# DUF86 domain-containing protein: minibinder variants

The target is a bacterial DUF86 domain-containing protein.

Target sequence: MLRRTLFMYDEKNLIYIFTMLECTEKCWIYTKSFSDANDLVRANEQKDLNAIISLFIAIGEESKKIDNNLKEDINIKLNWSEVAGMRDKISHNYRGVDQDILWAILQKDLSVLKNALIEMLKLIDNKSLIEEFLQSPYYKHLVYLKDIIK

Starting minibinder sequence: SESVLQRFLRRQLASLGDDDEEARALIREALEAVSAVDEDAISPRQWLRLVINVRMYMNSDDDDSDEDEAEIREVLAEIRAARRQ

Every structure and every outcome below is computed, not measured: each call on binding rests on how a structure prediction model judged the interface.

## The middle of helix 3

The first variant was I52V. The binder's I52, in the middle of helix 3, packed against the target's E11, K12, I15, L129 and F133. Predicted effect of I52V on target engagement: greatly improved relative to the parent, so V52 was carried forward. V52 kept all of those contacts except E11. A slightly smaller side chain may have fitted this crowded spot better, though the contacts alone do not account for so large a gain.

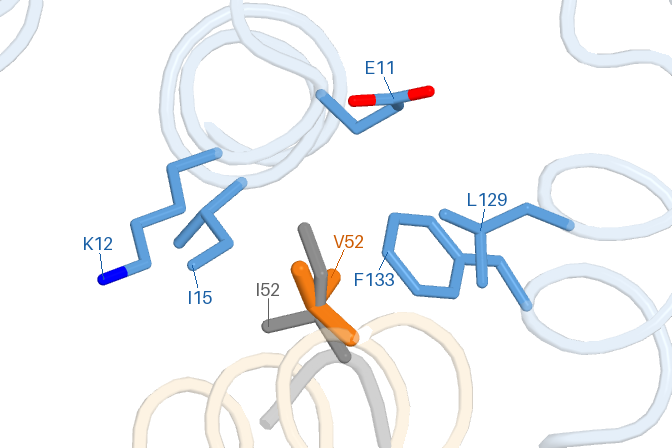
I52V in helix 3 of the binder, old side chain in gray and new one in orange, beside the target's E11, K12, I15, L129 and F133 in blue. These views use one predicted model apiece and draw its polar contacts as dashes; the text follows the consensus of the predictions, so the two can differ.

The next variant joined two helix 3 replacements, R45Q/L48F. The binder's R45 lay against the target's I15 and Y16 and formed a salt bridge with E62, with the like-charged K65 close by. L48 packed on the target's I15, F133 and Y139. For binding to the target, R45Q/L48F was predicted to be strongly harmful, and the parent stayed as it was. The model did not settle on a placement for this variant, so no new contacts can be read. Losing the positive charge opposite E62 is one plausible cost, but the two replacements were not separated.

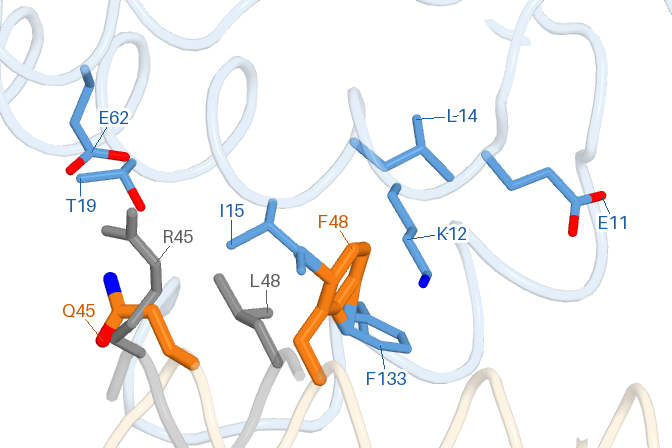
R45Q/L48F with the target's E11, K12, L14, I15, T19, E62 and F133.

## Helix 1 and helix 4 at the edges

V4L/E71K changed two outlying positions. The binder's V4, near the start of helix 1, packed on the target's Q135, while E71, in helix 4, made only slight contact with the target's K12. The binder bearing V4L/E71K was predicted to underperform the parent by a wide margin, and neither replacement was kept. Again there was no reliable placement to inspect. E71K set a positive charge near the positive K12, which probably did not help, but the share due to V4L is unknown.

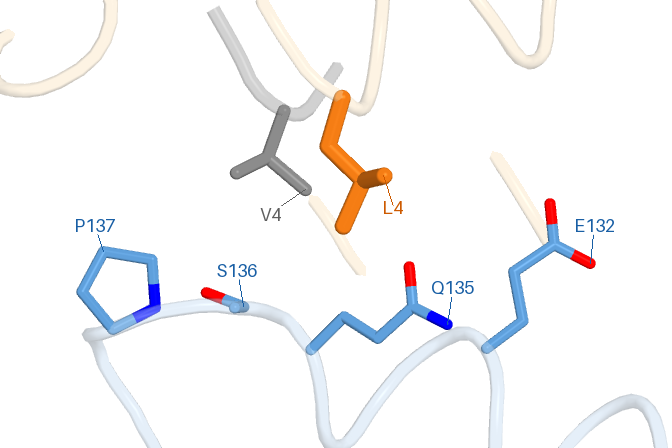
V4L in helix 1 of the binder, near the target's E132, Q135, S136 and P137.

## Along helix 3, from R45 to R55

R55Y was tried alone. The binder's R55, late in helix 3, hydrogen-bonded to the target's S128, packed on L129 and formed a salt bridge with E132. In this model, R55Y appeared to leave the binder no better or worse at binding the target, and the parent kept its arginine. Y55 still packed on L129, and it gained packing and a hydrogen bond with N126. The likely reading is an even trade: a charge pair given up for new aromatic and polar contact.

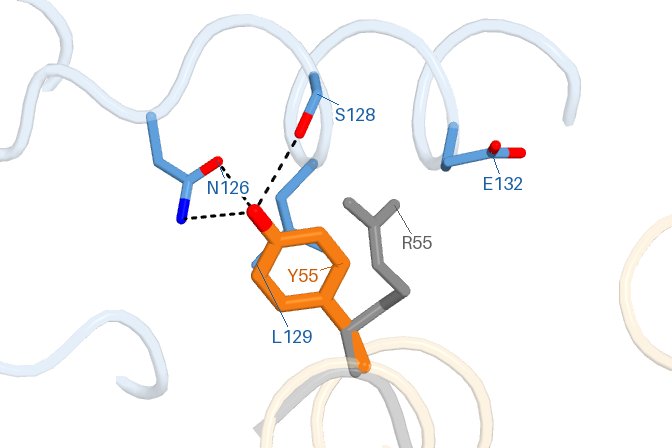
R55Y with the target's N126, S128, L129 and E132.

R45H/L48K returned to two positions already described: R45, paired with the target's E62, and L48, packed on the target's I15, F133 and Y139. With R45H/L48K in the sequence, predicted affinity was far lower, and the parent was unchanged. H45 kept only its packing on I15. K48 touched more than L48 had, adding F18 and hydrogen bonds to T19 and Y139. More contacts did not mean a better prediction here, perhaps because a charged side chain is costly among oily ones.

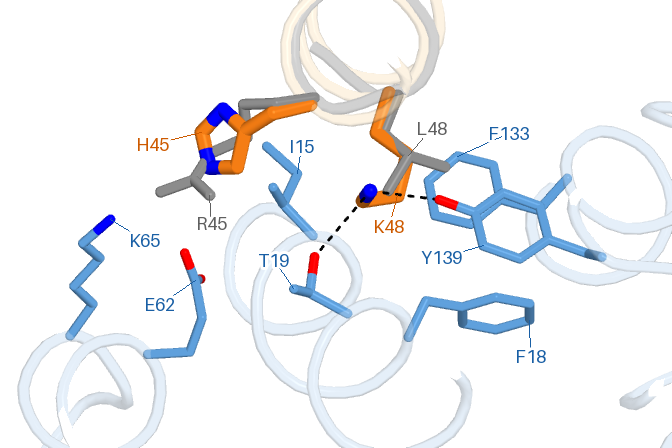
R45H/L48K with the target's I15, F18, T19, E62, K65, F133 and Y139.

R49Q/R55V came next. The binder's R49, in mid-helix 3, packed on the target's I15, and R55 still held S128, L129 and E132. Predicted effect of R49Q/R55V on target engagement: much reduced relative to the parent, which remained in place. The model gave no dependable placement. Valine cannot form the hydrogen bond or the salt bridge that R55 made, which may be part of the loss, but R49Q was never tested apart from it.

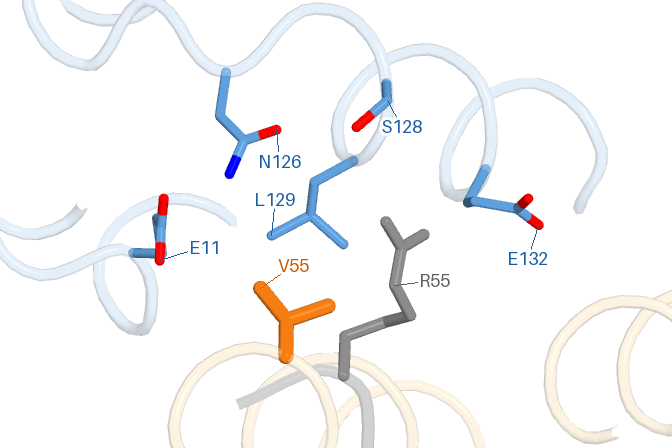
R55V with the target's E11, N126, S128, L129 and E132.

R55Y/E71A combined the tyrosine already seen with a helix 4 replacement that removed the acidic side chain near the target's K12. For binding to the target, R55Y/E71A was predicted to be harmful, and the parent was retained. Y55 made the same contacts with N126 and L129 as before, while A71 had no steady contact with the target. Since R55Y alone had been roughly neutral, the drop points towards E71A, plausibly through the loss of a negative charge near K12.

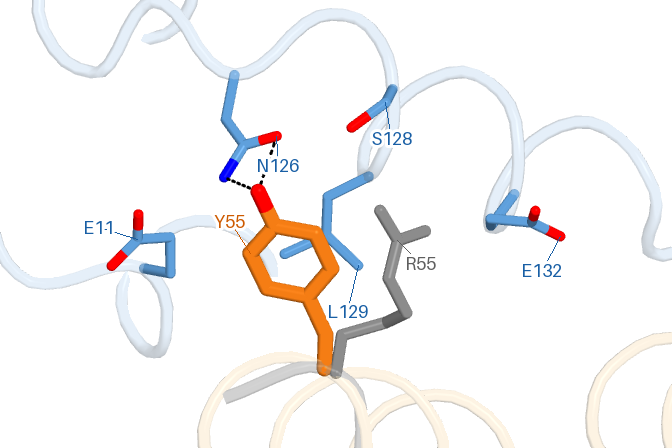
R55Y, in the variant that also carried E71A, with the target's E11, N126, S128, L129 and E132.

## Helix 1 facing the target's E132

F8N/N53I paired a helix 1 replacement with one in helix 3. The binder's F8 packed on the target's E132, and N53 only grazed the target's K12. The binder bearing F8N/N53I was predicted to fall far short of the parent, and both replacements were dropped. N8 formed a hydrogen bond with E132, I53 packed on K12, and the binder's E71 gained a salt bridge with K12. Those gains do not explain the result. The loss of a large aromatic side chain at position 8 is a possible cause.

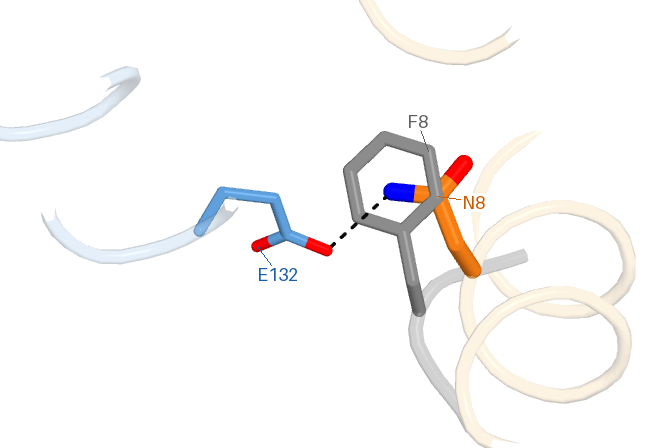
F8N in helix 1 of the binder, beside the target's E132.

R49K/V51K placed two lysines in helix 3. R49 packed on the target's I15, and V51 packed on the target's F133. In this model, R49K/V51K appeared to leave the binder much worse at binding the target, and the parent stood. No trustworthy placement emerged. V51K is the more drastic change, since it swaps a small oily side chain next to a phenylalanine for a long charged one, but the pair was not taken apart.

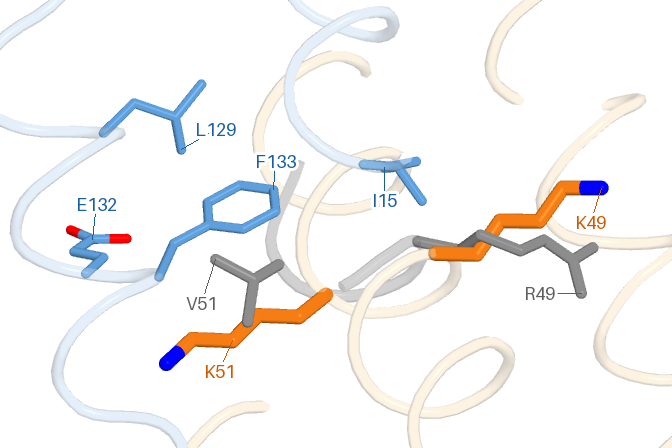
R49K/V51K with the target's I15, L129, E132 and F133.

F8R/R49Y altered F8, which packed on the target's E132, together with R49, which packed on the target's I15. With F8R/R49Y in the sequence, predicted affinity was far lower, and the parent was not replaced. The model could not place this variant with confidence either. An arginine near E132 might have been expected to form a charge pair, so the result is not explained by charge, and the two effects remain tangled.

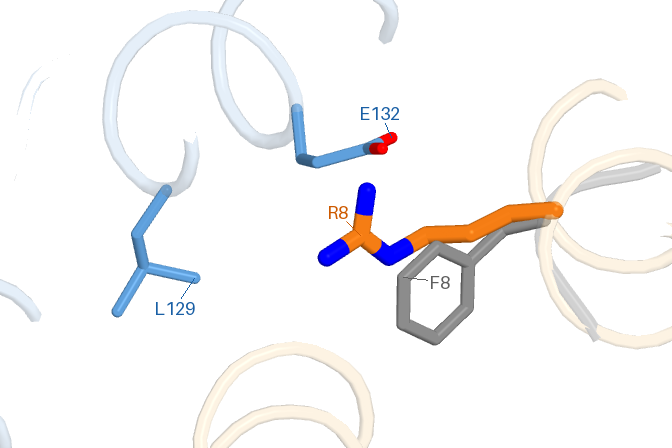
F8R, with the variant laid onto the parent's pose, near the target's L129 and E132.

## Positions 55, 56 and 48

R55Y/M56Q changed two neighbours late in helix 3. R55 had its contacts with the target's S128, L129 and E132, and M56 packed on the target's K12. Predicted effect of R55Y/M56Q on target engagement: improved relative to the parent, so Y55 and Q56 were both carried forward. The pose shifted. Y55 packed on L129 and hydrogen-bonded to N126, and Q56 formed hydrogen bonds with D10, E11 and K12. Because R55Y alone had changed little, the gain probably came from M56Q or from the pair together, with a polar side chain suiting this polar stretch.

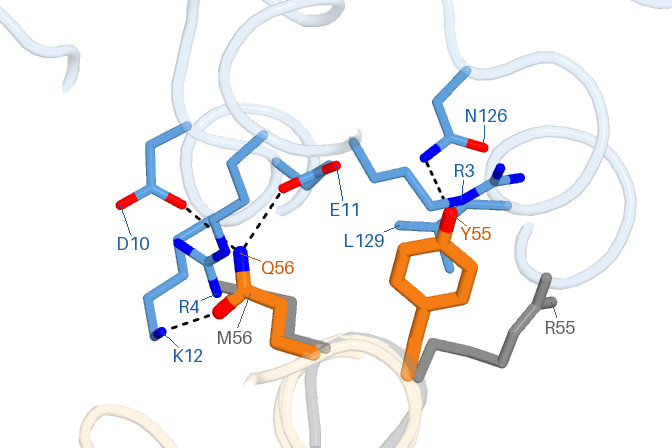
R55Y/M56Q with the target's R3, R4, D10, E11, K12, N126 and L129.

L48A tested position 48 alone. L48 packed on the target's I15, F133 and Y139. For binding to the target, L48A was predicted to be harmful, and leucine was kept. The binder moved to a different pose in which A48 only brushed the target's T19, C23, L55, A58 and Y138. The simplest inference is that alanine was too small to fill the space leucine had occupied.

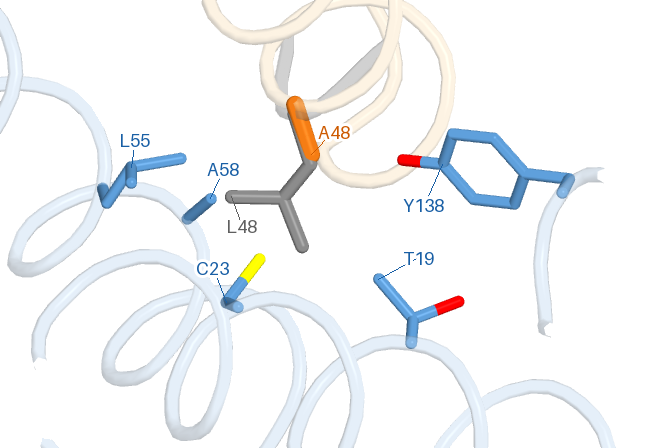
L48A, with the parent laid onto the new pose, near the target's T19, C23, L55, A58 and Y138.

## The loop and the start of helix 3

P44G/R49E changed the first turn of helix 3 and its middle. The binder's P44 packed on the target's Y138, and R49 now just touched the target's I15. The binder bearing P44G/R49E was predicted to underperform the parent badly, and neither replacement was adopted. No reliable placement was found. Glycine has no side chain to pack on Y138, which may have mattered, but this variant could not say how much R49E contributed.

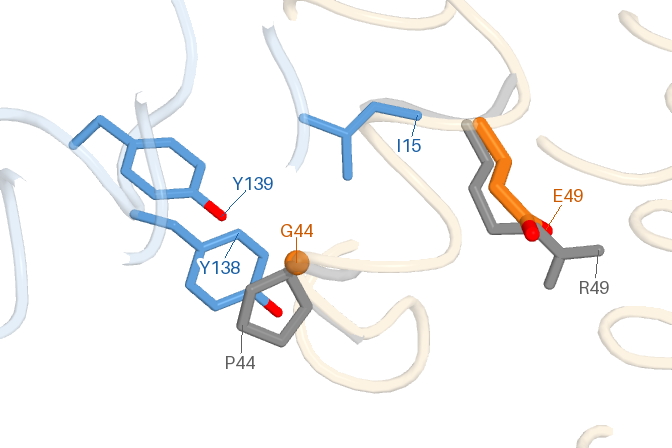
P44G/R49E, with the variant laid onto the parent's pose, near the target's I15, Y138 and Y139.

R11Y/S43W paired helix 1 with the loop before helix 3. The binder's R11 formed a salt bridge with the target's E132, and S43 lightly touched the target's Y138. In this model, R11Y/S43W appeared to leave the binder worse at binding the target, and the parent held. The pose shifted: Y11 packed on the target's Q46 and N50, W43 found no steady contact, and the binder's R7 came near the like-charged R87 of the target. Losing the charge pair with E132 is a likely contributor, though S43W was not tested alone.

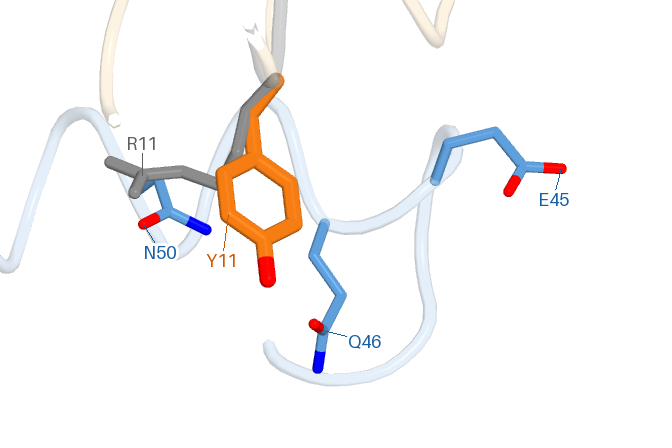
R11Y, with the parent laid onto the new pose, near the target's E45, Q46 and N50.

L48R/V52A changed two contact residues of helix 3. L48 packed on the target's I15, F133 and Y139, and V52 packed on E11, K12, I15 and F133. With L48R/V52A in the sequence, predicted affinity was far lower, and the parent was unaltered. The model offered no firm placement. Putting a charge at one oily position and trimming the other probably weakened the packing, but the cost of each is unknown.

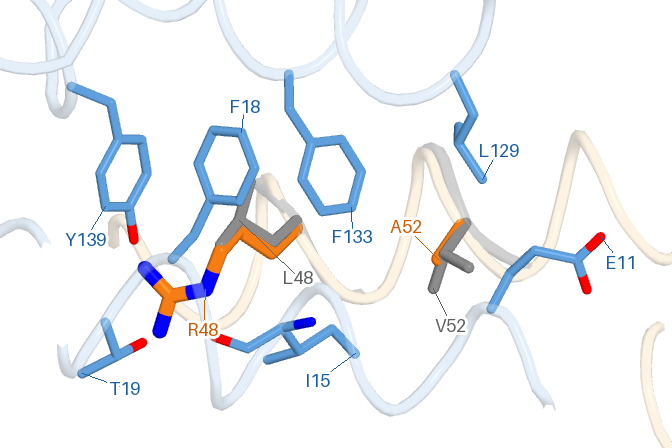
L48R/V52A, with the variant laid onto the parent's pose, near the target's E11, I15, F18, T19, L129, F133 and Y139.

P44G was then tried alone, removing the proline that packed on the target's Y138. Predicted effect of P44G on target engagement: much reduced relative to the parent, so proline stayed. The binder shifted, and the backbone of G44 hydrogen-bonded to the target's E62, while L48 and V51 picked up the target's E22 and L55. These did not make up for the change. Loss of the proline side chain is the likely cause, and this replacement alone was enough to produce a large drop.

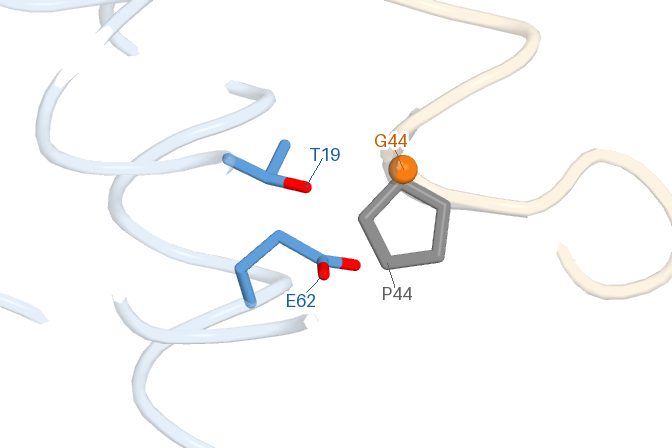
P44G, with the parent laid onto the new pose, near the target's T19 and E62.

## Positions 47 to 49

W47F/R49E changed two helix 3 residues. The binder's W47 packed on the target's S136 and Y138, and R49 only skimmed the target's I15. For binding to the target, W47F/R49E was predicted to be beneficial, and F47 and E49 joined the parent. In a shifted pose, F47 packed on F133, S136 and Y139, E49 packed on I15, and the binder's E71 formed a salt bridge with K12. A smaller aromatic ring may have suited the site better, but the gain cannot be divided between the two replacements.

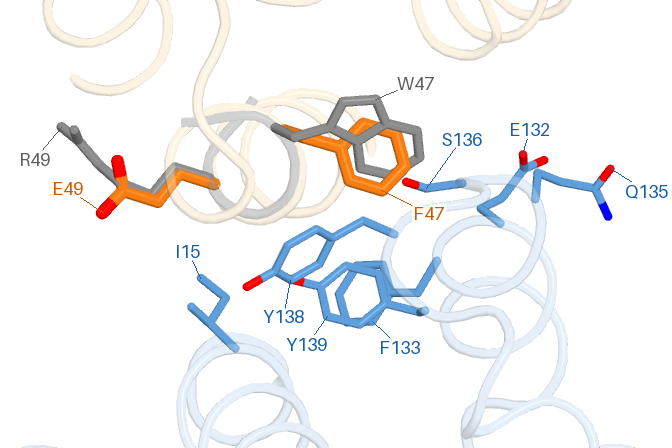
W47F/R49E with the target's I15, E132, F133, Q135, S136, Y138 and Y139.

L48A/Y55S trimmed two side chains. L48 packed on the target's I15, F133 and Y139; Y55 packed on E11 and L129 and hydrogen-bonded to N126. The binder bearing L48A/Y55S was predicted to underperform the parent, which was kept. A48 lost Y139, S55 kept only L129, and F47 let go of F133. Reduced side-chain size fits the result, and L48A had been unfavorable alone in an earlier parent, but the part played by Y55S is unclear.

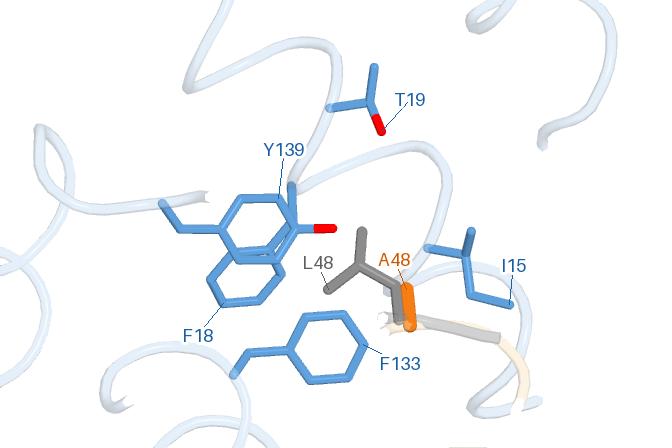
L48A, in the variant that also carried Y55S, with the target's I15, F18, T19, F133 and Y139.

L48N/E49D changed adjacent residues, L48 with its three oily and aromatic contacts and E49 with its packing on the target's I15. In this model, L48N/E49D appeared to leave the binder much worse at binding the target, and the parent was not changed. N48 touched the same three residues and added a hydrogen bond to Y139, but D49 barely reached I15, and the binder's R45 lost I15, Y16 and its salt bridge with E62. A polar side chain at position 48 is a plausible source of trouble, though E49D may have shared in it.

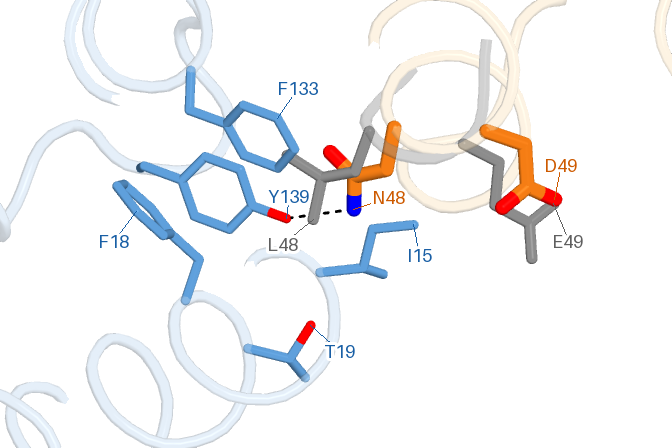
L48N/E49D with the target's I15, F18, T19, F133 and Y139.

## The best design

The best design overall was the parent that came out of W47F/R49E. It carried W47F, R49E, I52V, R55Y and M56Q, and was predicted to be far better than the starting design.

Best design sequence: SESVLQRFLRRQLASLGDDDEEARALIREALEAVSAVDEDAISPRQFLELVVNVYQYMNSDDDDSDEDEAEIREVLAEIRAARRQ

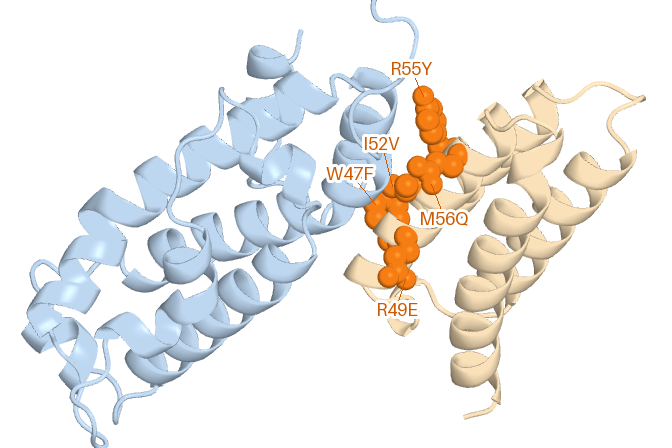
The whole complex, target in pale blue and binder in pale orange, with the side chains that differ from the start as orange spheres.

## What this target wants from a binder

The predictions favor a binder whose helix 3 carries most of the interface. At position 48 they favor leucine against the target's I15, F133 and Y139: alanine was worse alone, and every polar, charged or larger aromatic replacement sat in a losing variant. At position 52 valine was favored over isoleucine, and at position 44 proline was strongly favored over glycine. Keeping V51 oily beside F133 looks prudent, though its lysine was tested only with R49K.

Around this core, polar and aromatic groups are favored where they match the target. Q56 suits the stretch from D10 to K12. Y55 is acceptable in place of arginine. Phenylalanine at 47 and glutamate at 49 were favored as a pair, so neither can be credited alone.

Charge is best matched at the edges: R45 with E62, R11 with E132, and E71 with K12. The evidence is indirect, since each was changed only alongside another residue. F8 and V4 also seem worth keeping, with the same doubt.

What to avoid is charge or undersized side chains at position 48, glycine at 44, and trust in contact number alone. Several losing variants gained hydrogen bonds or packing and were still predicted to bind less well.